# Side-chain chemistry at a minibinder interface with a RES family NAD+ phosphorylase

How does a small protein cover a surface that mixes water-avoiding leucines with charged glutamates and arginines? It must bury the hydrocarbon without stranding polar groups away from water or a partner. This site belongs to a RES family NAD+ phosphorylase from a Gemmatimonadota bacterium, and the binder is an 87-residue helical minibinder.

Target sequence: MPPQDDDVRESRQSDDNLLDEIPTVRNLRRIYRLANLIRDDEFLAELGLDALGELELKELLVAAGYETSLEELCDAAFRTKCRLRRATRYSDGSYPVFYSALDPETAEAEVAHWFSKDFGGRPQGQRSAYYQRFTCLFEGEEKDLRDKQSEWPELVHNSDYTFCHRIGAEAVQLGLDGLVVPSARRENGSNQPVFRRRAISDPKTQGLVKITFDAKTGEIATESTGD

Starting binder: DEEEELLDEIEAELTRIEDRYPEFRFDARFIKQLIKRVRELSSSSSSSSPAARARRRRFASYISKMYRHLRRHAERWERGEEPDPYF

Predicted starting complex, target first:
């Protein structure tokens, strides 16, 4: 197999000094993320599940989630080949980012935003998908940008990420393990982009989450199985 | 039986996916765990009832569809037609 490409050199150089005045702090915390267990949002519709079938599927997914190593989910963002990586809020695509939230409600709001965006142009009624909710430990050097939100409203811009790309590029050039940032998707929510795989450890499942989006009303519902 | 042969074929293909696509190892291993759970249901003392056999067939169908969606996604991703699955 050819070696995995982890080259990020095209955007590691940064002339920005936006982060210079913000203290670098080493922190340890649990961070939260949802992983999509069914990659095609139309999958559940194809199964034609009744209530019994859906309960059975949930039981299977929960059991498999407890029995499958979560380390591969932590690895995945960092294994993506550079030329296939898309731009995200804090990366123009030239370096990997593992996105997470500081609490589960913010993680759910982030997923709900992207879930609704995928269905927003479709007139079909409700759509659902199952996600594995999991946590990891973050340990590393970070800068906290939440006090900059009034000065930098671009941090929470709905769709224009060019300012956040400058922030991410500077953070990577400085060798930071992560940032703490406000969420654009949940008021008073906080996210943690992570730039280094080694800053993430000890992944643990938090059970199964079903997210349902109603394309006509824009309503989003979540249903948790616990753990 | 027919479900067991299907699950054997899927499990072999999932092993190939793990080896070929490191980016999808979690997904492939997750589906393998689903296969393991279906086999455990088949070995229980209640596995011969009509309801249990119908449940086993439904689970095999879920697994088959999950596998086919994973395979298509991985093939499109390899051709540059899909984003990384974890962004």
């Amino acid at each position: 197999m050819p070696p995995q490409d982890d080259d990020v050199r095209e955007s590691r150089q940064s002339d920005d000094n936006l982060l210079d005045e913000i203290p670098t702090v080493r922190n340890l915390r649990r961070i939260y993320r949802l992983a999509n267990l069914i990659r095609d949002d139309e999958f559940l519709a194809e199964l034609g599940l009744d209530a019994l079938g859906e309960l059975e599927l949930k039981e299977l997914l929960v059991a498999a989630g407890y029995e499958t190593s979560l380390e591969e989910l932590c690895d995945a963002a960092f294994r993506t080949k550079c030329r296939l990586r898309r731009a995200t809020r804090y990366s123009d695509g030239s370096y990997p980012v593992f996105y997470s939230a500081l609490d589960p409600e913010t993680a759910e709001a982030e997923v709900a935003h992207w879930f609704s965006k995928d269905f927003g142009g479709r007139p079909q009624g409700q759509r659902s998908a199952y996600y594995q909710r999991f946590t990891c430990l973050f340990e590393g050097e970070e800068k906290d940008l939440r006090d900059k939100q009034s000065e930098w409203p671009e941090l929470v811009h709905n769709s224009d990420y060019t300012f956040c790309h400058r922030i991410g590029a500077e953070a990577v050039q400085l060798g930071l393990d992560g940032l703490v940032v406000p969420s654009a998707r949940r008021e008073n929510g906080s996210n943690q982009p992570v730039f280094r795989r080694r800053a993430i450890s000890d992944p643990k499942t938090q059970g199964l989450v079903k997210i349902t989006f109603d394309a006509k009303t824009g309503e989003i519902a979540t249903e948790s199985t616990g753990d | 039986d027919e479900e067991e042969e299907l699950l054997d074929e899927i499990e072999a293909e999932l092993t190939r996916i793990e080896d070929r696509y490191p980016e999808f190892r979690f997904d492939a291993r997750f589906i393998k765990q689903l296969i393991k759970r279906v086999r455990e249901l088949s070995s229980s003392s209640s596995s011969s009832s009509p309801a249990a056999r119908a449940r086993r067939r439904r689970f095999a169908s879920y697994i088959s569809k999950m596998y086919r969606h994973l395979r298509r996604h991985a093939e499109r991703w390899e051709r540059g037609e899909e984003p990384d699955p974890y962004f």

All structures and binding effects here are inferred by computation, not observed. Each design is made from, and compared with, the best so far, called the template.

## F30L/F59W/F87P

In the binder's second helix, Phe30 rests against target Leu37, Leu61, Ala64, Gly65 and Thr68. Third-helix Phe59 touches target Glu56 and Leu60, while terminal Phe87 has no steady partner. The edits bring a predicted loss and are discarded. The design cannot be placed reliably on the target, so there are no contacts to explain the result.

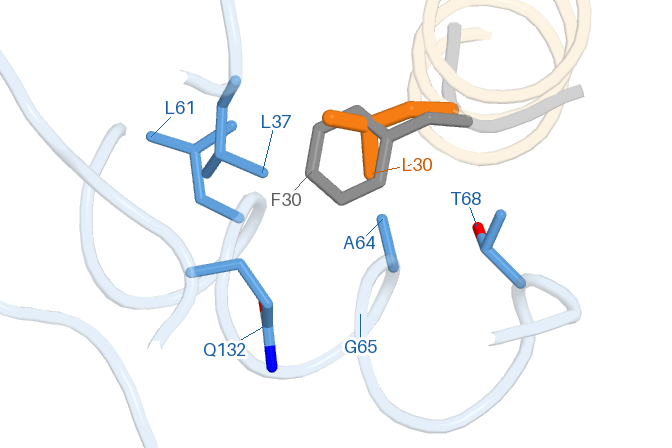
F30L near target Leu37, Leu61 and Ala64, with the old side chain gray, the new one orange and target residues blue. These views use one predicted model apiece and draw its polar contacts as dashes; the text follows the consensus of the predictions, so the two can differ.

## R29M/Y62F/P85Q

Binder Arg29 forms a salt bridge with target Glu72, Tyr62 lies against target Leu47, Leu49 and Leu57, and Pro85 grazes target Arg39. Predicted binding is improved, and this becomes the template. Met29 packs against Glu72, and Gln85 finds no lasting partner. Phe62 keeps Leu47 and Leu57 and reaches target Ile38 and Phe43. Shedding a hydroxyl may let the ring settle into this nonpolar patch, though no edit is tested alone.

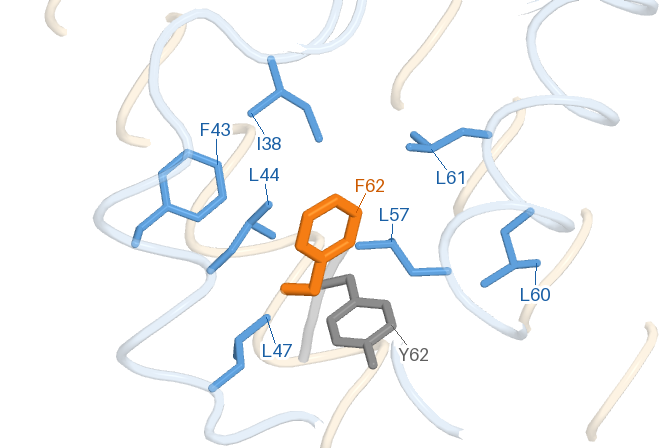
Y62F with target Ile38, Phe43, Leu47 and Leu57.

## F26Y/K65A/F87Y

Second-helix Phe26 sits among target Leu37, Thr68, Ser69, Leu70, Glu72 and Leu73. Binder Lys65 touches target Phe43 and pairs with Glu46, and Phe87 now meets target Tyr99, Ser100 and Glu110. The result is a predicted gain, and all three edits enter the template.

Tyr26 preserves the packing and adds a hydrogen bond to target Gln132, a plausible benefit because the buried ring's hydroxyl has a partner. Ala65 keeps Phe43 without the salt bridge, and Tyr87 touches Tyr99, Glu110 and target Asn191. Their separate contributions are unknown.

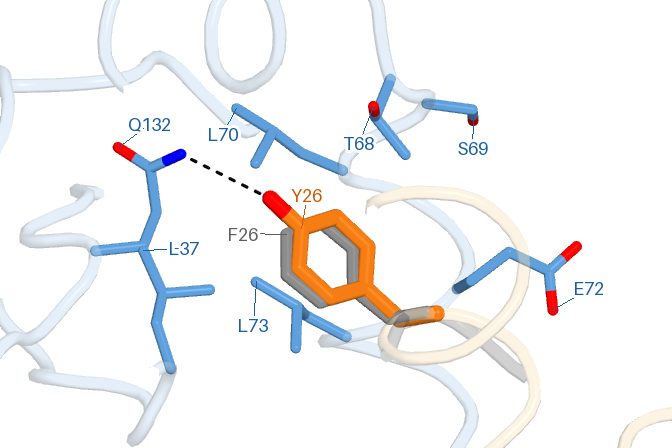
F26Y with target Leu37, Leu73 and Gln132.

## F30G

This edit removes the binder ring that lies between target Leu37, Leu61 and Ala64. A large predicted loss follows, and the template keeps Phe30. No dependable binding arrangement emerges. Glycine probably leaves a nonpolar hollow unfilled, and its flexibility may also weaken the binder's helix.

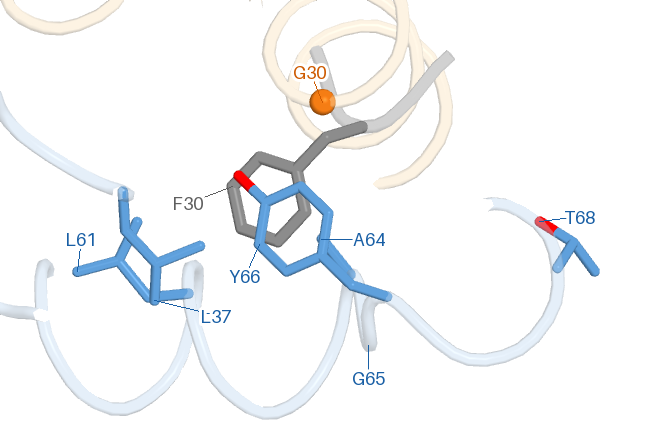
F30G with target Leu37, Leu61, Ala64 and Gly65.

## F30L/R37E/R55I

Alongside another edit at Phe30, this design replaces binder Arg37, which lies along target Leu60 and Ala63 and pairs with Glu67, and Arg55, which touches target Glu56. Predicted binding is greatly reduced, so the template stands.

Leu30 reaches only Leu37 and Ala64, Glu37 retains only Ala63, and Ile55 has no steady contact. Leucine seems to underfill the ring's space, while the charge reversal puts an acid near Glu67. Either could contribute.

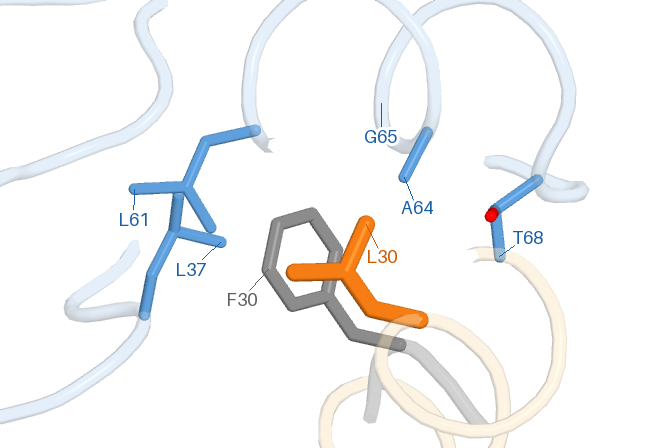
F30L with target Leu37, Leu61, Ala64 and Thr68.

## R25Y/G80A/Y86F

Binder Arg25 packs against target Glu72, close to the like charge of target Arg79. In the binder's tail, Gly80 brushes target Arg86, and Tyr86 brushes target Glu110 and Trp114. The design is set aside with a large predicted loss.

Tyr25 still meets Glu72, but Ala80 and Phe86 have no stable partners. The binder shifts, separating Tyr26 from target Leu70 and Phe62 from target Leu61. That disturbed packing may explain the loss, though the edit responsible is unclear.

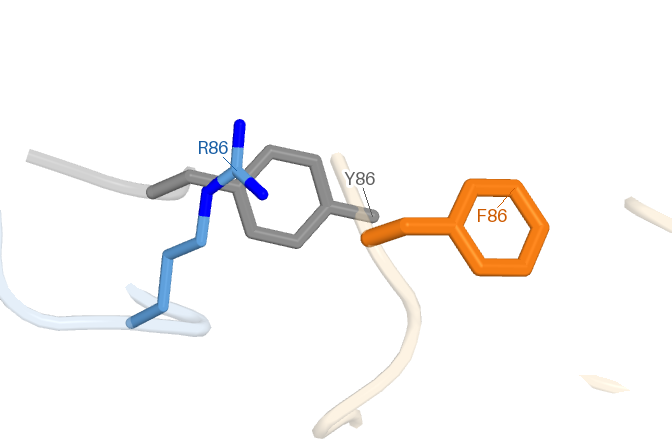
Y86F with target Arg86, the old binder laid onto the new pose.

## F59I/E78Q/Y86I

Binder Phe59 covers target Glu56, Leu57 and Leu60, Glu78 touches target Leu84, and Tyr86 lightly meets target Glu110 and Trp114. Predicted binding is essentially unchanged, and the template stays. Ile59 holds only Leu60, while Gln78 and Ile86 merely skim the target. Binder Met66 gains contact with target Leu61, perhaps compensating for the smaller side chain at 59.

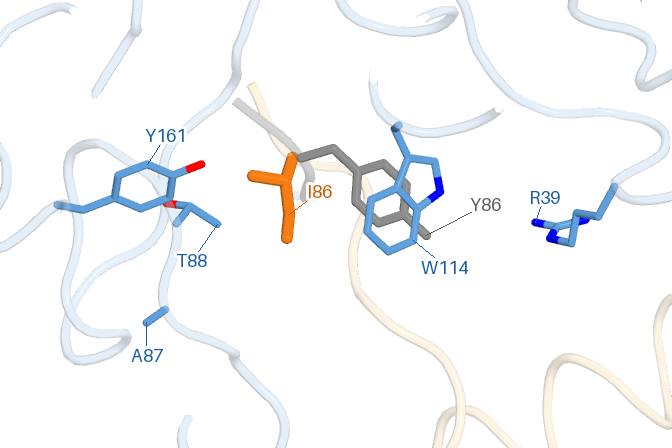
Y86I with target Thr88, Trp114 and Tyr161.

## Y26F/F62Y/Q85P

These edits restore three starting residues. In the template, Tyr26 bonds to target Gln132, Phe62 contacts target Ile38, Leu44, Leu47, Leu57 and Leu61, and Gln85 grazes target Thr88. Predicted binding is reduced, and the reversions are dropped.

Phe26 loses the hydrogen bond, along with target Ser69 and Leu70, and Pro85 makes only glancing contacts. Tyr62 bonds to target Glu56 but leaves Ile38, Leu44 and Leu61. A hydroxyl thus seems useful where it preserves packing, and costly where it draws a ring away from nonpolar neighbours.

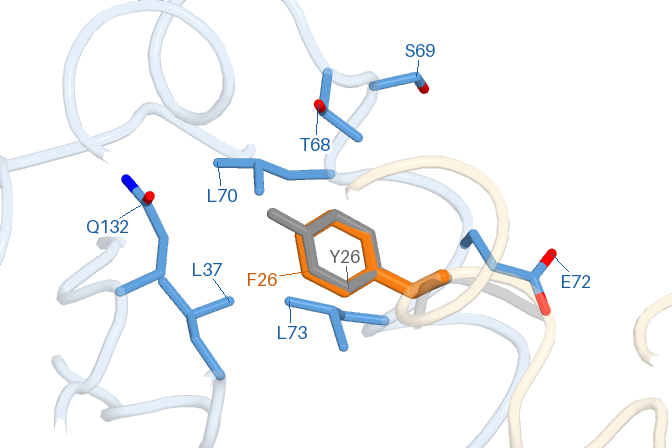
Y26F with target Ser69, Leu70 and Gln132.

## D84K

Asp84, in the binder's tail, rests against target Arg86. Reversing its charge leaves predicted binding about the same, and the edit is not kept. Lys84 only brushes target Arg39 and Arg86, and binder His69 loses its contacts with Arg39. This loop position may be exposed enough for water to screen either charge.

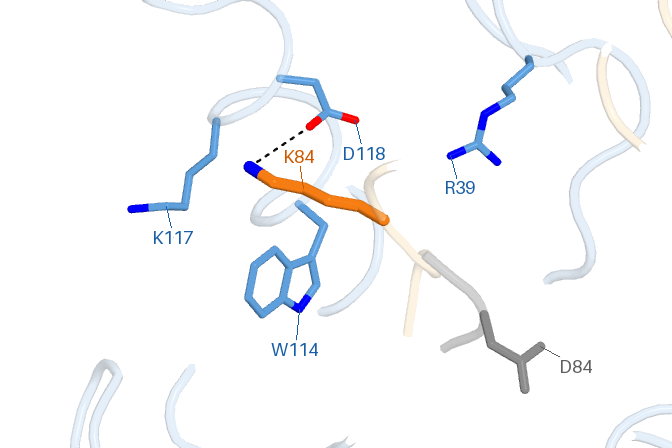
D84K with target Arg39, Lys117 and Asp118, the old binder laid onto the new pose.

## R20Y/E23S/Y87L

Binder Arg20 grazes target Lys81, while Glu23 touches target Thr80 and bonds to the Lys81 backbone. Tyr87 lies against target Tyr99, Glu110 and Asn191. There is no clear predicted gain or loss, so the template is retained. Tyr20 has no regular partner, Ser23 bonds to Thr80, and Leu87 just reaches Tyr99. The terminal ring appears dispensable, unless the other edits offset its removal.

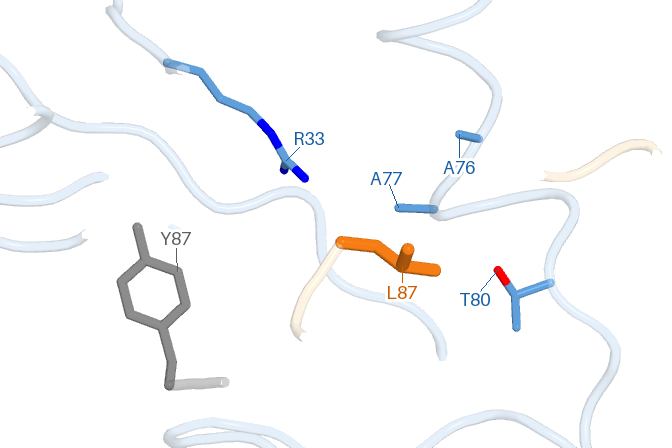
Y87L with target Arg33, Ala76 and Thr80, the old binder laid onto the new pose.

## Y26H/R37K/F62M

Here the edits replace binder Tyr26 beside target Leu37 and Gln132, Arg37 beside target Leu60 and Glu67, and Phe62 among the target's leucines. Predicted binding is sharply reduced, and none is carried forward.

His26 keeps only Thr68, Glu72 and Leu73 on the target, and Met62 only Leu47 and Leu57. Lys37 preserves the salt bridge but leaves Leu60. Thinner packing at all three positions is the likely cause.

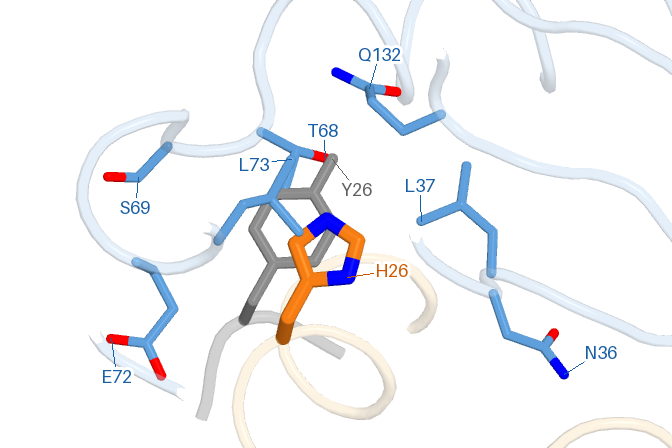
Y26H with target Leu37, Thr68, Leu73 and Gln132.

## R58H

In the binder's third helix, Arg58 forms a salt bridge with target Glu56. With histidine there, predicted binding is effectively unchanged, and the template keeps arginine. His58 leans on target Leu49 instead. The salt bridge may be worth little, or the new packing may replace it.

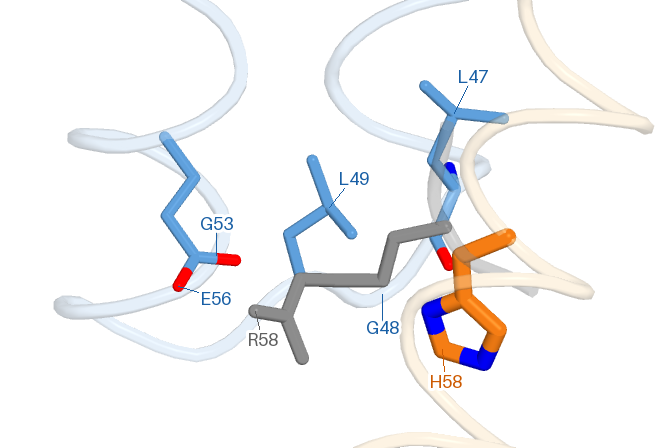
R58H with target Leu49 and Glu56.

## M66Y

Binder Met66, further along the same helix, touches target Ile38 and Phe43. This single edit yields a predicted gain and joins the template. Tyr66 keeps both neighbours, adds packing against target Leu37, and hydrogen-bonds to that residue's backbone. A rigid ring with a satisfied hydroxyl probably fits better than flexible methionine, even though binder Phe30 loses touch with target Thr68.

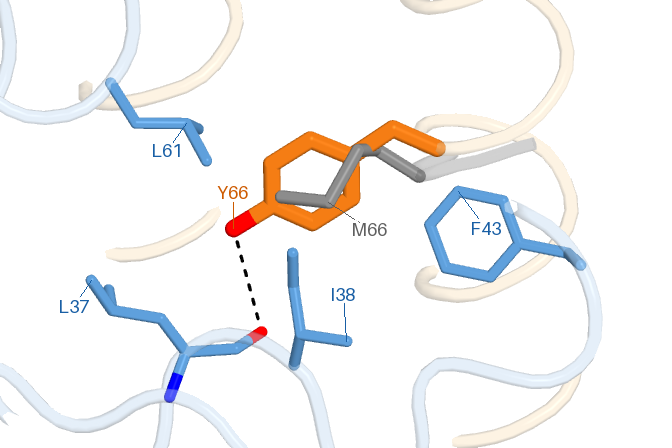
M66Y with target Leu37, Ile38 and Phe43.

## L34W

Leu34, one helical turn from binder Phe30, fits against target Leu60, Leu61 and Ala64. The edit causes a large predicted loss and is rejected.

Trp34 reaches target Leu57 and bonds to the Leu60 backbone, but leaves Ala64. Binder Gln33 and Arg37 both lose their polar links to target Glu67. The bulky indole probably pushes the neighbouring helices out of their close fit.

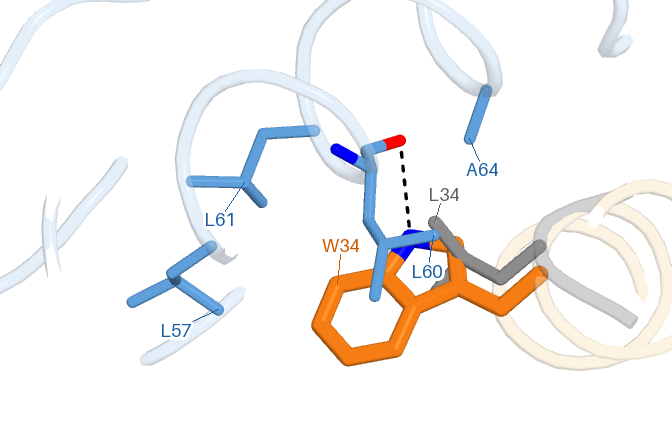
L34W with target Leu57, Leu60, Leu61 and Ala64.

## D27E/Q33I/F62E

Binder Asp27 skims target Asn36 and Leu37, and Gln33 touches target Ala64 and bonds to Glu67. Phe62 is surrounded by target Phe43, Leu44, Leu47, Leu57 and Leu61. Predicted binding is much reduced, leaving the template in place. No trustworthy complex is obtained. Burying a carboxylate at 62 is a likely penalty, and isoleucine cannot make Gln33's hydrogen bond, but neither effect is isolated.

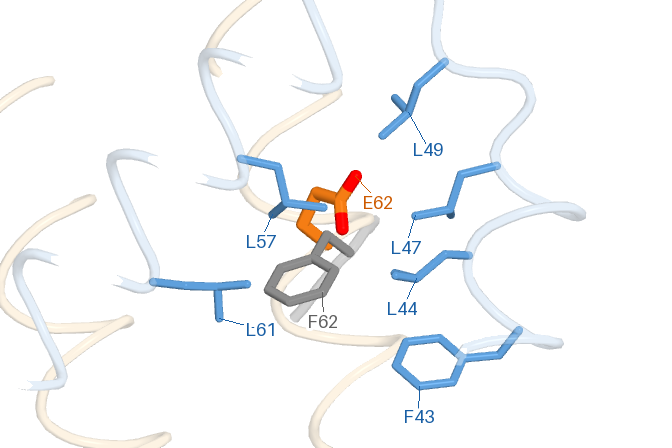
F62E with target Phe43, Leu47, Leu57 and Leu61, the variant laid onto the earlier design's pose.

## What the target asks of a binder

The best design carries F26Y/R29M/Y62F/K65A/M66Y/P85Q/F87Y. Its predicted binding is greatly improved over the start, and its interface is modelled with confidence.

Best binder: DEEEELLDEIEAELTRIEDRYPEFRYDAMFIKQLIKRVRELSSSSSSSSPAARARRRRFASFISAYYRHLRRHAERWERGEEPDQYY

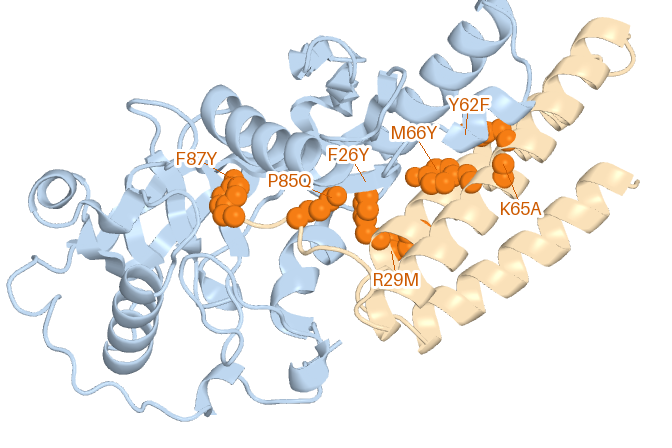
The whole final complex, with the target pale blue, the binder pale orange and side chains that differ from the start as orange spheres.

The predictions favor an aromatic core on the binder's second and third helices. Phe30 and the moderately sized Leu34 cover target Leu61 and Ala64, while Phe62 fills the nonpolar patch around target Phe43 and Leu57. Tyrosine suits binder positions 26 and 66, where its hydroxyl reaches target Gln132 and the Leu37 backbone, respectively. The evidence is most direct at 30, 34 and 66, each edited alone.

At the rim, the predictions favor keeping binder Gln33 and Arg37 opposite target Glu67, while binder positions 58, 59, 84 and 87 tolerate some change. They argue against shrinking the core rings, crowding position 34, placing an acid at 37 or 62, and gaining a hydrogen bond at the expense of the surrounding fit.